The target is ParE1, the toxin component of a type II toxin-antitoxin system from Maricaulaceae.

Target sequence: MTTVRLTRRAAATLADIADWTFSRFGPQQAEIYRAELITTCQGLITPSPIERCVDGFGPAASGPVLYVRASMHFIVFRRMRPDVEILDFLHVRSDLAARLEALGKEL

Starting minibinder sequence: DDDDDDDDEEREARRARRLERRGRRFLYALRRIKEAIKRLPPDPNGPVGWIEIDDPYYALVLRDDDGNVLERHRFPDDDDDDDDD

Predicted starting complex, target first:
Amino acid sequence: MTTVRLTRRAAATLADIADWTFSRFGPQQAEIYRAELITTCQGLITPSPIERCVDGFGPAASGPVLYVRASMHFIVFRRMRPDVEILDFLHVRSDLAARLEALGKEL
Amino acid sequence: DDDDDDDDEEREARRARRLERRGRRFLYALRRIKEAIKRLPPDPNGPVGWIEIDDPYYALVLRDDDGNVLERHRFPDDDDDDDDD
Repeated sequence: MTTVRLTRRAAATLADIADWTFSRFGPQQAEIYRAELITTCQGLITPSPIERCVDGFGPAASGPVLYVRASMHFIVFRRMRPDVEILDFLHVRSDLAARLEALGKEL
Repeated sequence: DDDDDDDDEEREARRARRLERRGRRFLYALRRIKEAIKRLPPDPNGPVGWIEIDDPYYALVLRDDDGNVLERHRFPDDDDDDDDD
């Protein structure tokens, strides 16, 4: 059985995104956006060529860190066979390199 | 007949209400999970608890380090779905 799991950090970020989109755009648009994020997360069960590998992470027992884009966020994840672990959501306009470097220090 | 036009508008209104309810439920579930995580024992060197996304029901499941379910929030269901197709 393959599942998509969020870390504590990723779940907190998702809650922050939900709060922000709800307050700025209202509940209908927030649900559309959140549905897009969740659908993309579940699609990660199947590897695809749109996944990108994060440079700068050394080889680890848990495998490479990957990311894909869903609308205005990058979904950062790794494959913990048989599961997918979502590590964080990073806004596409954020300093991606700095955010990924900080995330890598916690691995 | 005229029901086709009324059905389309009413169908759109029901979809909008369902989206609103789902958005509010999802936000509520995430807020609950965020608060529940604060109550977990801190362990900087221990395993990380996580939340599962459980398709097709869009369930958010918080588990402790032993795998016990602490929170489960199922998304929905069409609570106010009626006989309209």

Nothing here has been assayed, and every structure and effect on binding is a model's prediction.

Round 1. If you tried I37V/I53V in the starting binder, what outcome for binding would you anticipate?

Prediction: A decline. Binder I37, in the first helix, rests against target R8, while I53, in the first strand, lies against target V4 and Q42. Each valine is a carbon shorter, leaving V37 just grazing R8 and V53 just grazing Q42. Looser packing is a plausible cause, though either substitution could be responsible. The starting design remains the current lead.

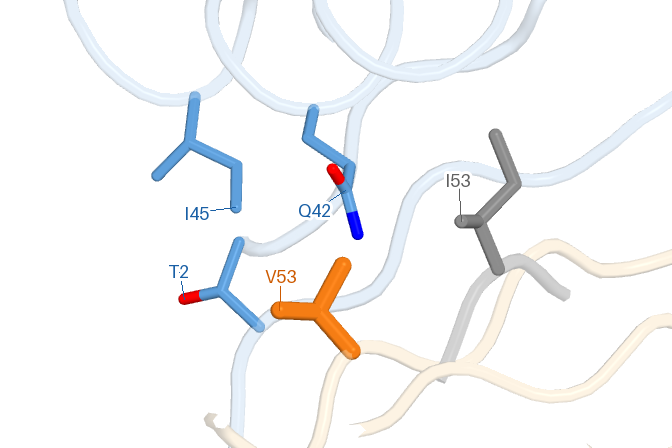
I53V near target T2, Q42 and I45, with the old binder overlaid on the new pose; in close-ups the old side chain is gray, the new one orange and target residues blue. The close-ups each come from a single predicted structure, whose polar contacts are dashed; the text follows the consensus of the predictions, so the two can differ.

Round 2. What happens to binding of the target when the binder carries I37Y/D55L?

Prediction: Binding probably deteriorates. Binder I37 originally meets target R8, and the loop residue D55 has no lasting contact with the target. The variant cannot be placed reliably, so its contacts offer no explanation, and the pair is dropped.

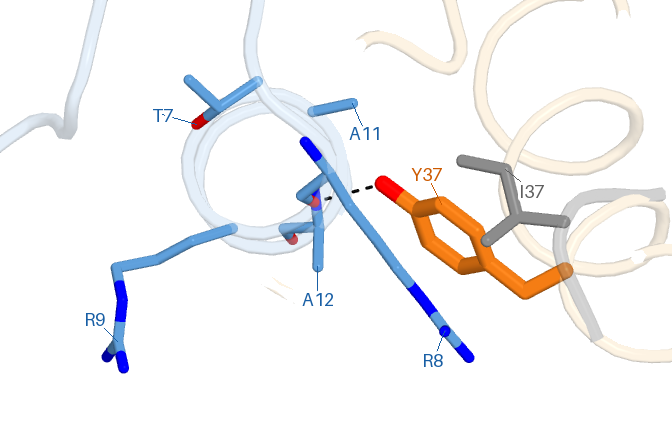
I37Y with target T7, R8, R9, A11 and A12.

Round 3. Is the interaction with the target likely to be reinforced by R24Q/D55P?

Prediction: No, it is likely left as is. Glutamine at position 24 of the binder's first helix leans on target F22 as arginine does, suggesting that this contact needs no positive charge. Binder position 55 stays out of the interface as proline. Neither substitution is kept.

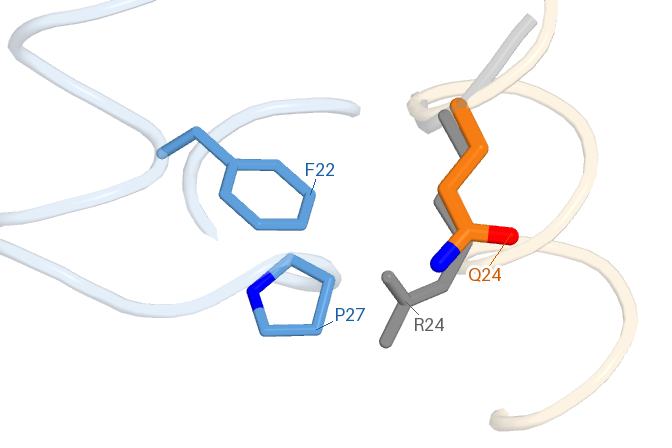
R24Q beside target F22 and P27.

Round 4. Can I order R31A/L40Q without worrying about losing binding?

Prediction: No, binding likely drops. Binder R31, in the first helix, forms a salt bridge with target D19, and L40, in the following loop, lies against target R8. Neither replacement holds on to the target. Losing the charge pair, the nonpolar contact or both could explain the decline, and the pair is discarded.

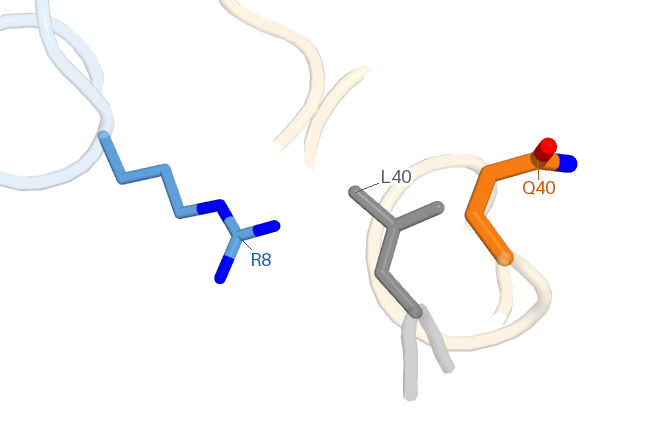
L40Q beside target R8.

Round 5. How does the L19R/E52D variant fare against the target compared with the current lead?

Prediction: It fares about equally. Arginine at binder helix position 19 covers target Q28, E31 and I32 just as leucine does, presumably using the nonpolar stretch of its side chain. On the binder's first strand, D52 makes a backbone hydrogen bond to target Q42 that E52 lacks. The new bond brings no net gain, so the current lead stands.

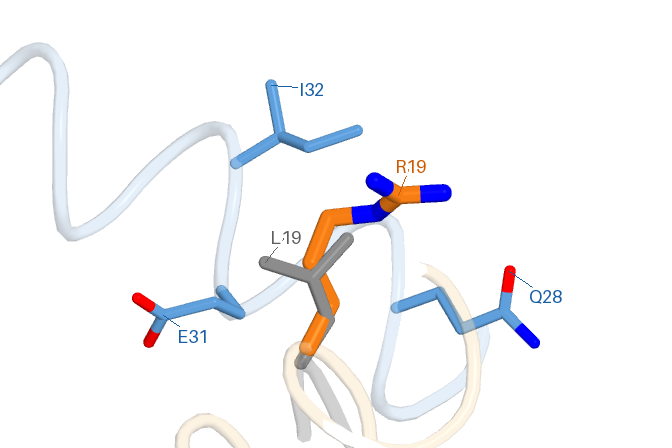
L19R with target Q28, E31 and I32.

Round 6. What outcome for binding would you anticipate from A16S/L27M?

Prediction: Essentially no change. Both sites lie in the binder's first helix. A16 sits against target Q28, which serine only brushes. L27 spans target A18, D19 and F22, whereas methionine retains just F22. This end of the interface seems to tolerate some loosening, but the substitutions are not adopted.

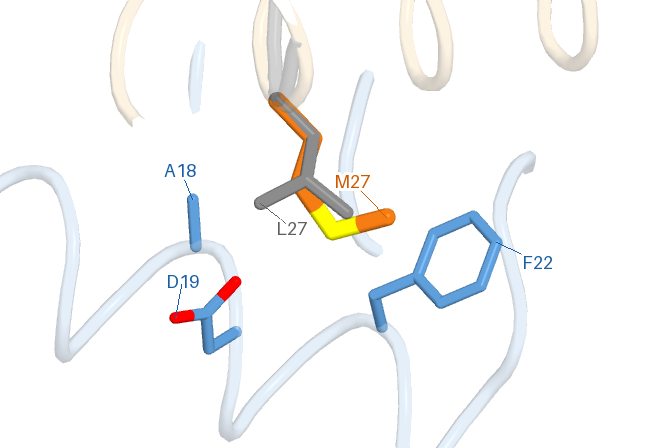
L27M with target A18, D19 and F22.

Round 7. What happens to binding when the binder carries I53F?

Prediction: Binding probably improves. Phenylalanine keeps the binder strand's contacts with target V4 and Q42 and extends to I38 and C41 on the target's helix. Its backbone also hydrogen-bonds to that of target T2. The ring appears to fill a largely nonpolar space between the target's strand and helix that isoleucine only partly occupies. I53F joins the current lead.

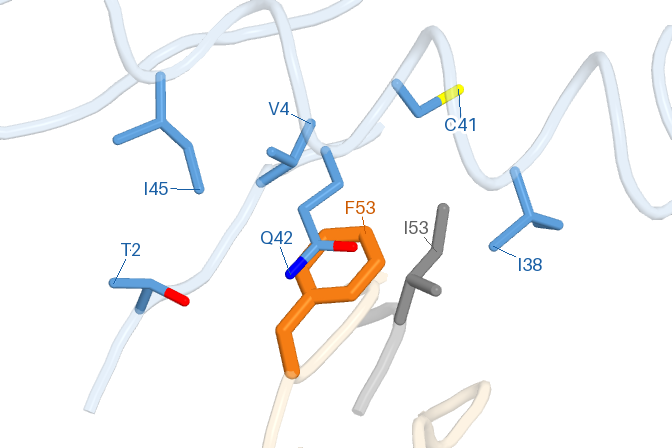
I53F among target T2, V4, I38, C41, Q42 and I45, with the old binder overlaid on the new pose.

Round 8. Is the interaction likely to be reinforced by L30Y?

Prediction: No, it is likely undermined. L30, in the binder's first helix, nestles against target L14 and A15. Tyrosine keeps both and reaches A18, so the contacts alone do not explain the decline. A broad, rigid ring may fit poorly between these closely spaced helices. Leucine stays.

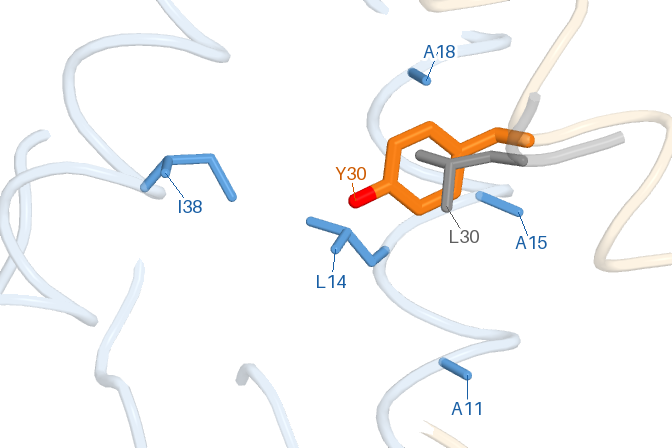
L30Y with target A11, L14, A15, A18 and I38.

Round 9. Can I order L40A without risking a loss of binding?

Prediction: No, binding likely drops. Alanine gives up the binder loop's side-chain packing against target R8, and a backbone hydrogen bond to R8 appears instead. That seems a poor trade, suggesting that leucine's nonpolar bulk is useful here and that L40Q may have contributed to the decline in round 4. L40 is retained.

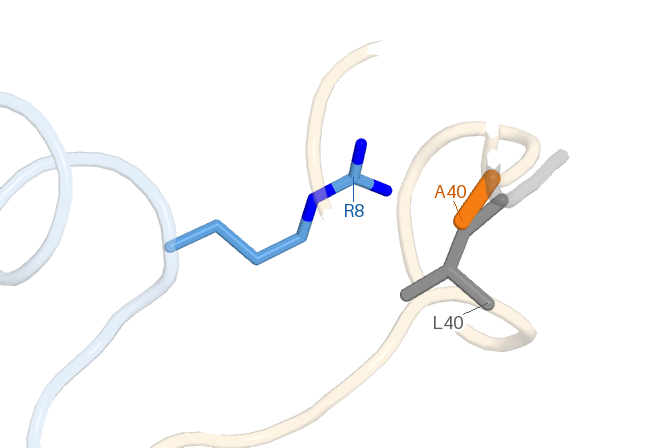
L40A beside target R8.

Round 10. How does the L30W variant fare compared with the current lead?

Prediction: It fares worse. Tryptophan preserves the binder's contacts with target L14 and A15 and adds A11 and A18. As with tyrosine, touching more of the target does not help. Since tryptophan has no hydroxyl, the shared problem is more plausibly aromatic size or shape. Leucine stays again.

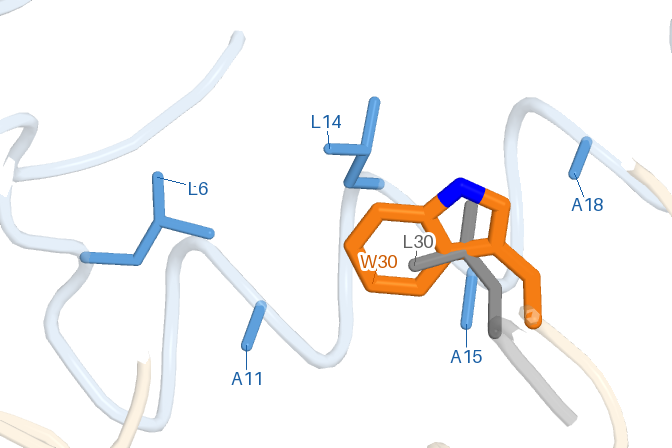
L30W with target L6, A11, L14, A15 and A18.

Round 11. If you tried Y58Q, what would you anticipate for binding?

Prediction: A decline. In the current lead, Y58 on the binder's second strand lies against target R34 and I38 and hydrogen-bonds to R34. Glutamine only skims R34, and binder F53 also loses its backbone bond to target T2. Tyrosine probably suits this mixed site by offering both a packing surface and a polar tip, and it is kept.

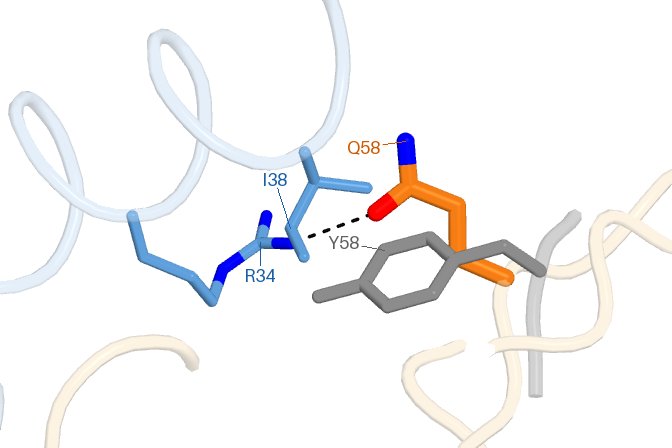
Y58Q with target R34 and I38.

Round 12. What happens to binding with L40M in the binder?

Prediction: Binding probably stays level. Methionine rests against target R8 as leucine does. Set beside the alanine result, this suggests that the binder loop needs a sizeable nonpolar side chain, with some freedom of shape. The current lead is unchanged.

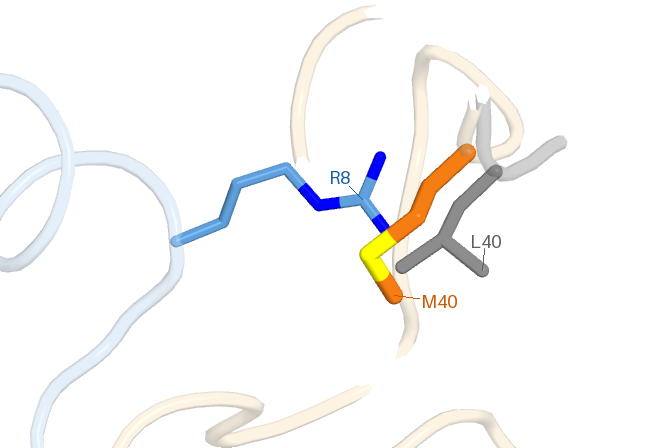
L40M beside target R8.

Round 13. Is the interaction likely to be reinforced by E20D/D43Y?

Prediction: Yes, it is likely reinforced. Binder helix position 20 meets target P27 with either acid, and loop position 43 only grazes target R8 before and after. These contacts do not explain the gain, although elsewhere binder L30 picks up target A18 and binder I37 settles against R8. Neither substitution can be credited alone, and both enter the current lead.

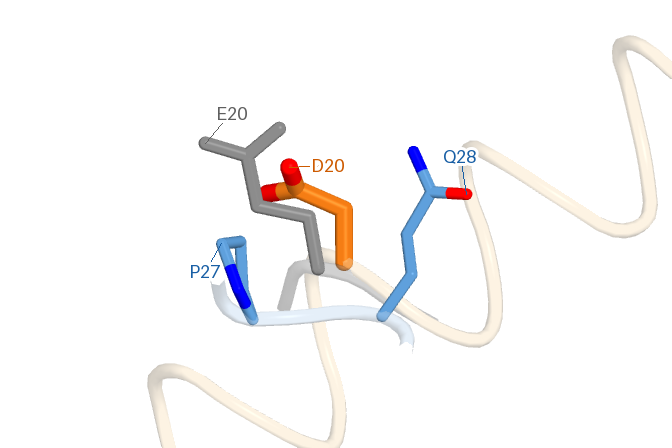
E20D near target P27 and Q28.

Round 14. Can I order K34H/Y58A without worrying about losing binding?

Prediction: No, binding likely drops sharply. K34, in the binder's first helix, lies against target A15 and forms a salt bridge with target D16. Histidine, shorter and mostly uncharged, touches A12 and A15 but loses the bridge. Alanine at binder position 58 keeps target I38 while giving up both the packing and the hydrogen bond with R34. Round 11 suggests that removing tyrosine is costly, but the shares cannot be separated. The pair is rejected.

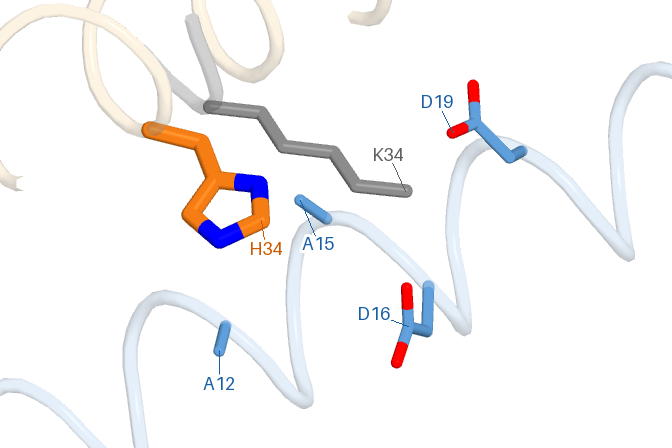
K34H with target A12, A15, D16 and D19.

Round 15. How does L19H/G49I fare against the target compared with the current lead?

Prediction: It fares worse. Histidine at binder position 19 keeps leucine's contacts with target Q28 and E31. In the binder's first strand, I49 preserves glycine's backbone bond with target L6 and adds packing against L6 and A11. Nearby, however, binder I37 loses target A11, and binder P41 and V48 lose their contacts with R8. The added side chain may push its neighbours away, though histidine could also contribute. Neither is kept.

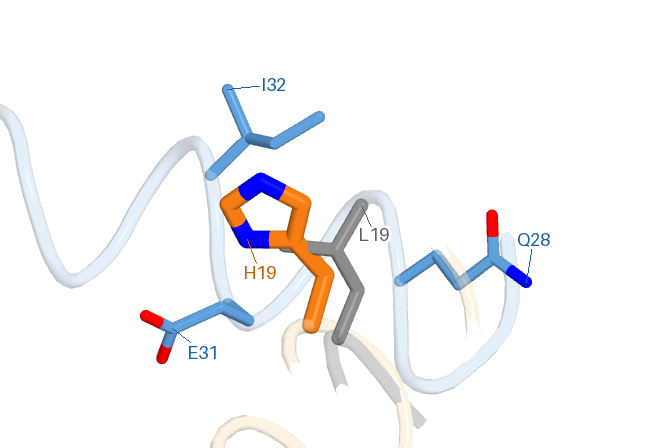
L19H with target Q28, E31 and I32.

Round 16. If you tried G46D/W50F, what outcome for binding would you anticipate?

Prediction: An improvement. In the binder loop, G46 makes no lasting target contact, whereas D46 forms a main-chain hydrogen bond with target R8. Binder P44 gains similar bonds with R8 and R9. On the strand, F50 keeps tryptophan's contact with target R5 and adds T3. A better-seated loop and strand may explain the gain, though the individual contributions are unknown. Both substitutions are carried forward.

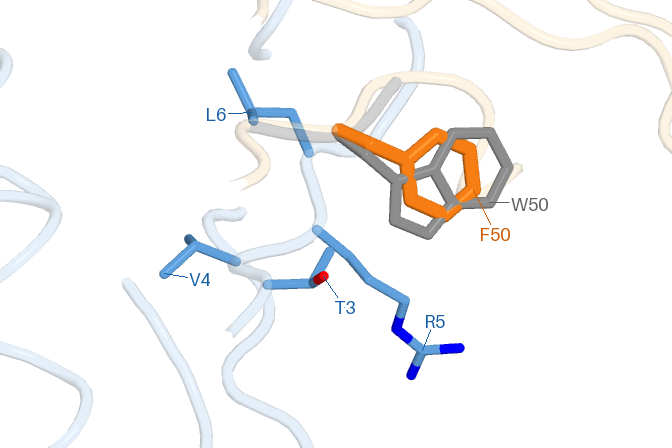
W50F with target T3, V4, R5 and L6.

The best design overall carries E20D/D43Y/G46D/W50F/I53F. It is predicted to bind far better than the starting design, and its interface is modelled with confidence.

Final sequence: DDDDDDDDEEREARRARRLDRRGRRFLYALRRIKEAIKRLPPYPNDPVGFIEFDDPYYALVLRDDDGNVLERHRFPDDDDDDDDD

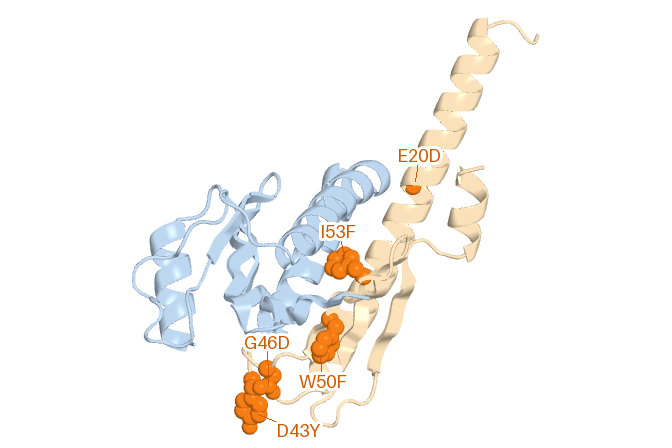
The final complex, with the target pale blue, the binder pale orange and side chains that differ from the start shown as orange spheres.

The predictions favor a binder that pairs its backbone with target T2, V4 and L6 while laying a helix along the target's helices. The clearest gain comes from phenylalanine at binder position 53, against target V4, I38, C41 and Q42. They also favor leucine at 30 against target L14 and A15, leucine or methionine at 40 near target R8, and tyrosine at 58 beside target R34 and I38.

With support only from paired substitutions, the predictions favor keeping binder R31 and K34 opposite target D19 and D16, isoleucine at 37 and glycine at 49, and adopting D20 with Y43 and D46 with F50. Binder positions 16, 24 and 27 appear more forgiving. The modelled results argue against large aromatics at 30, shrinking 40 to alanine and removing the ring at 58, and they warn against assuming that extra contacts mean stronger binding.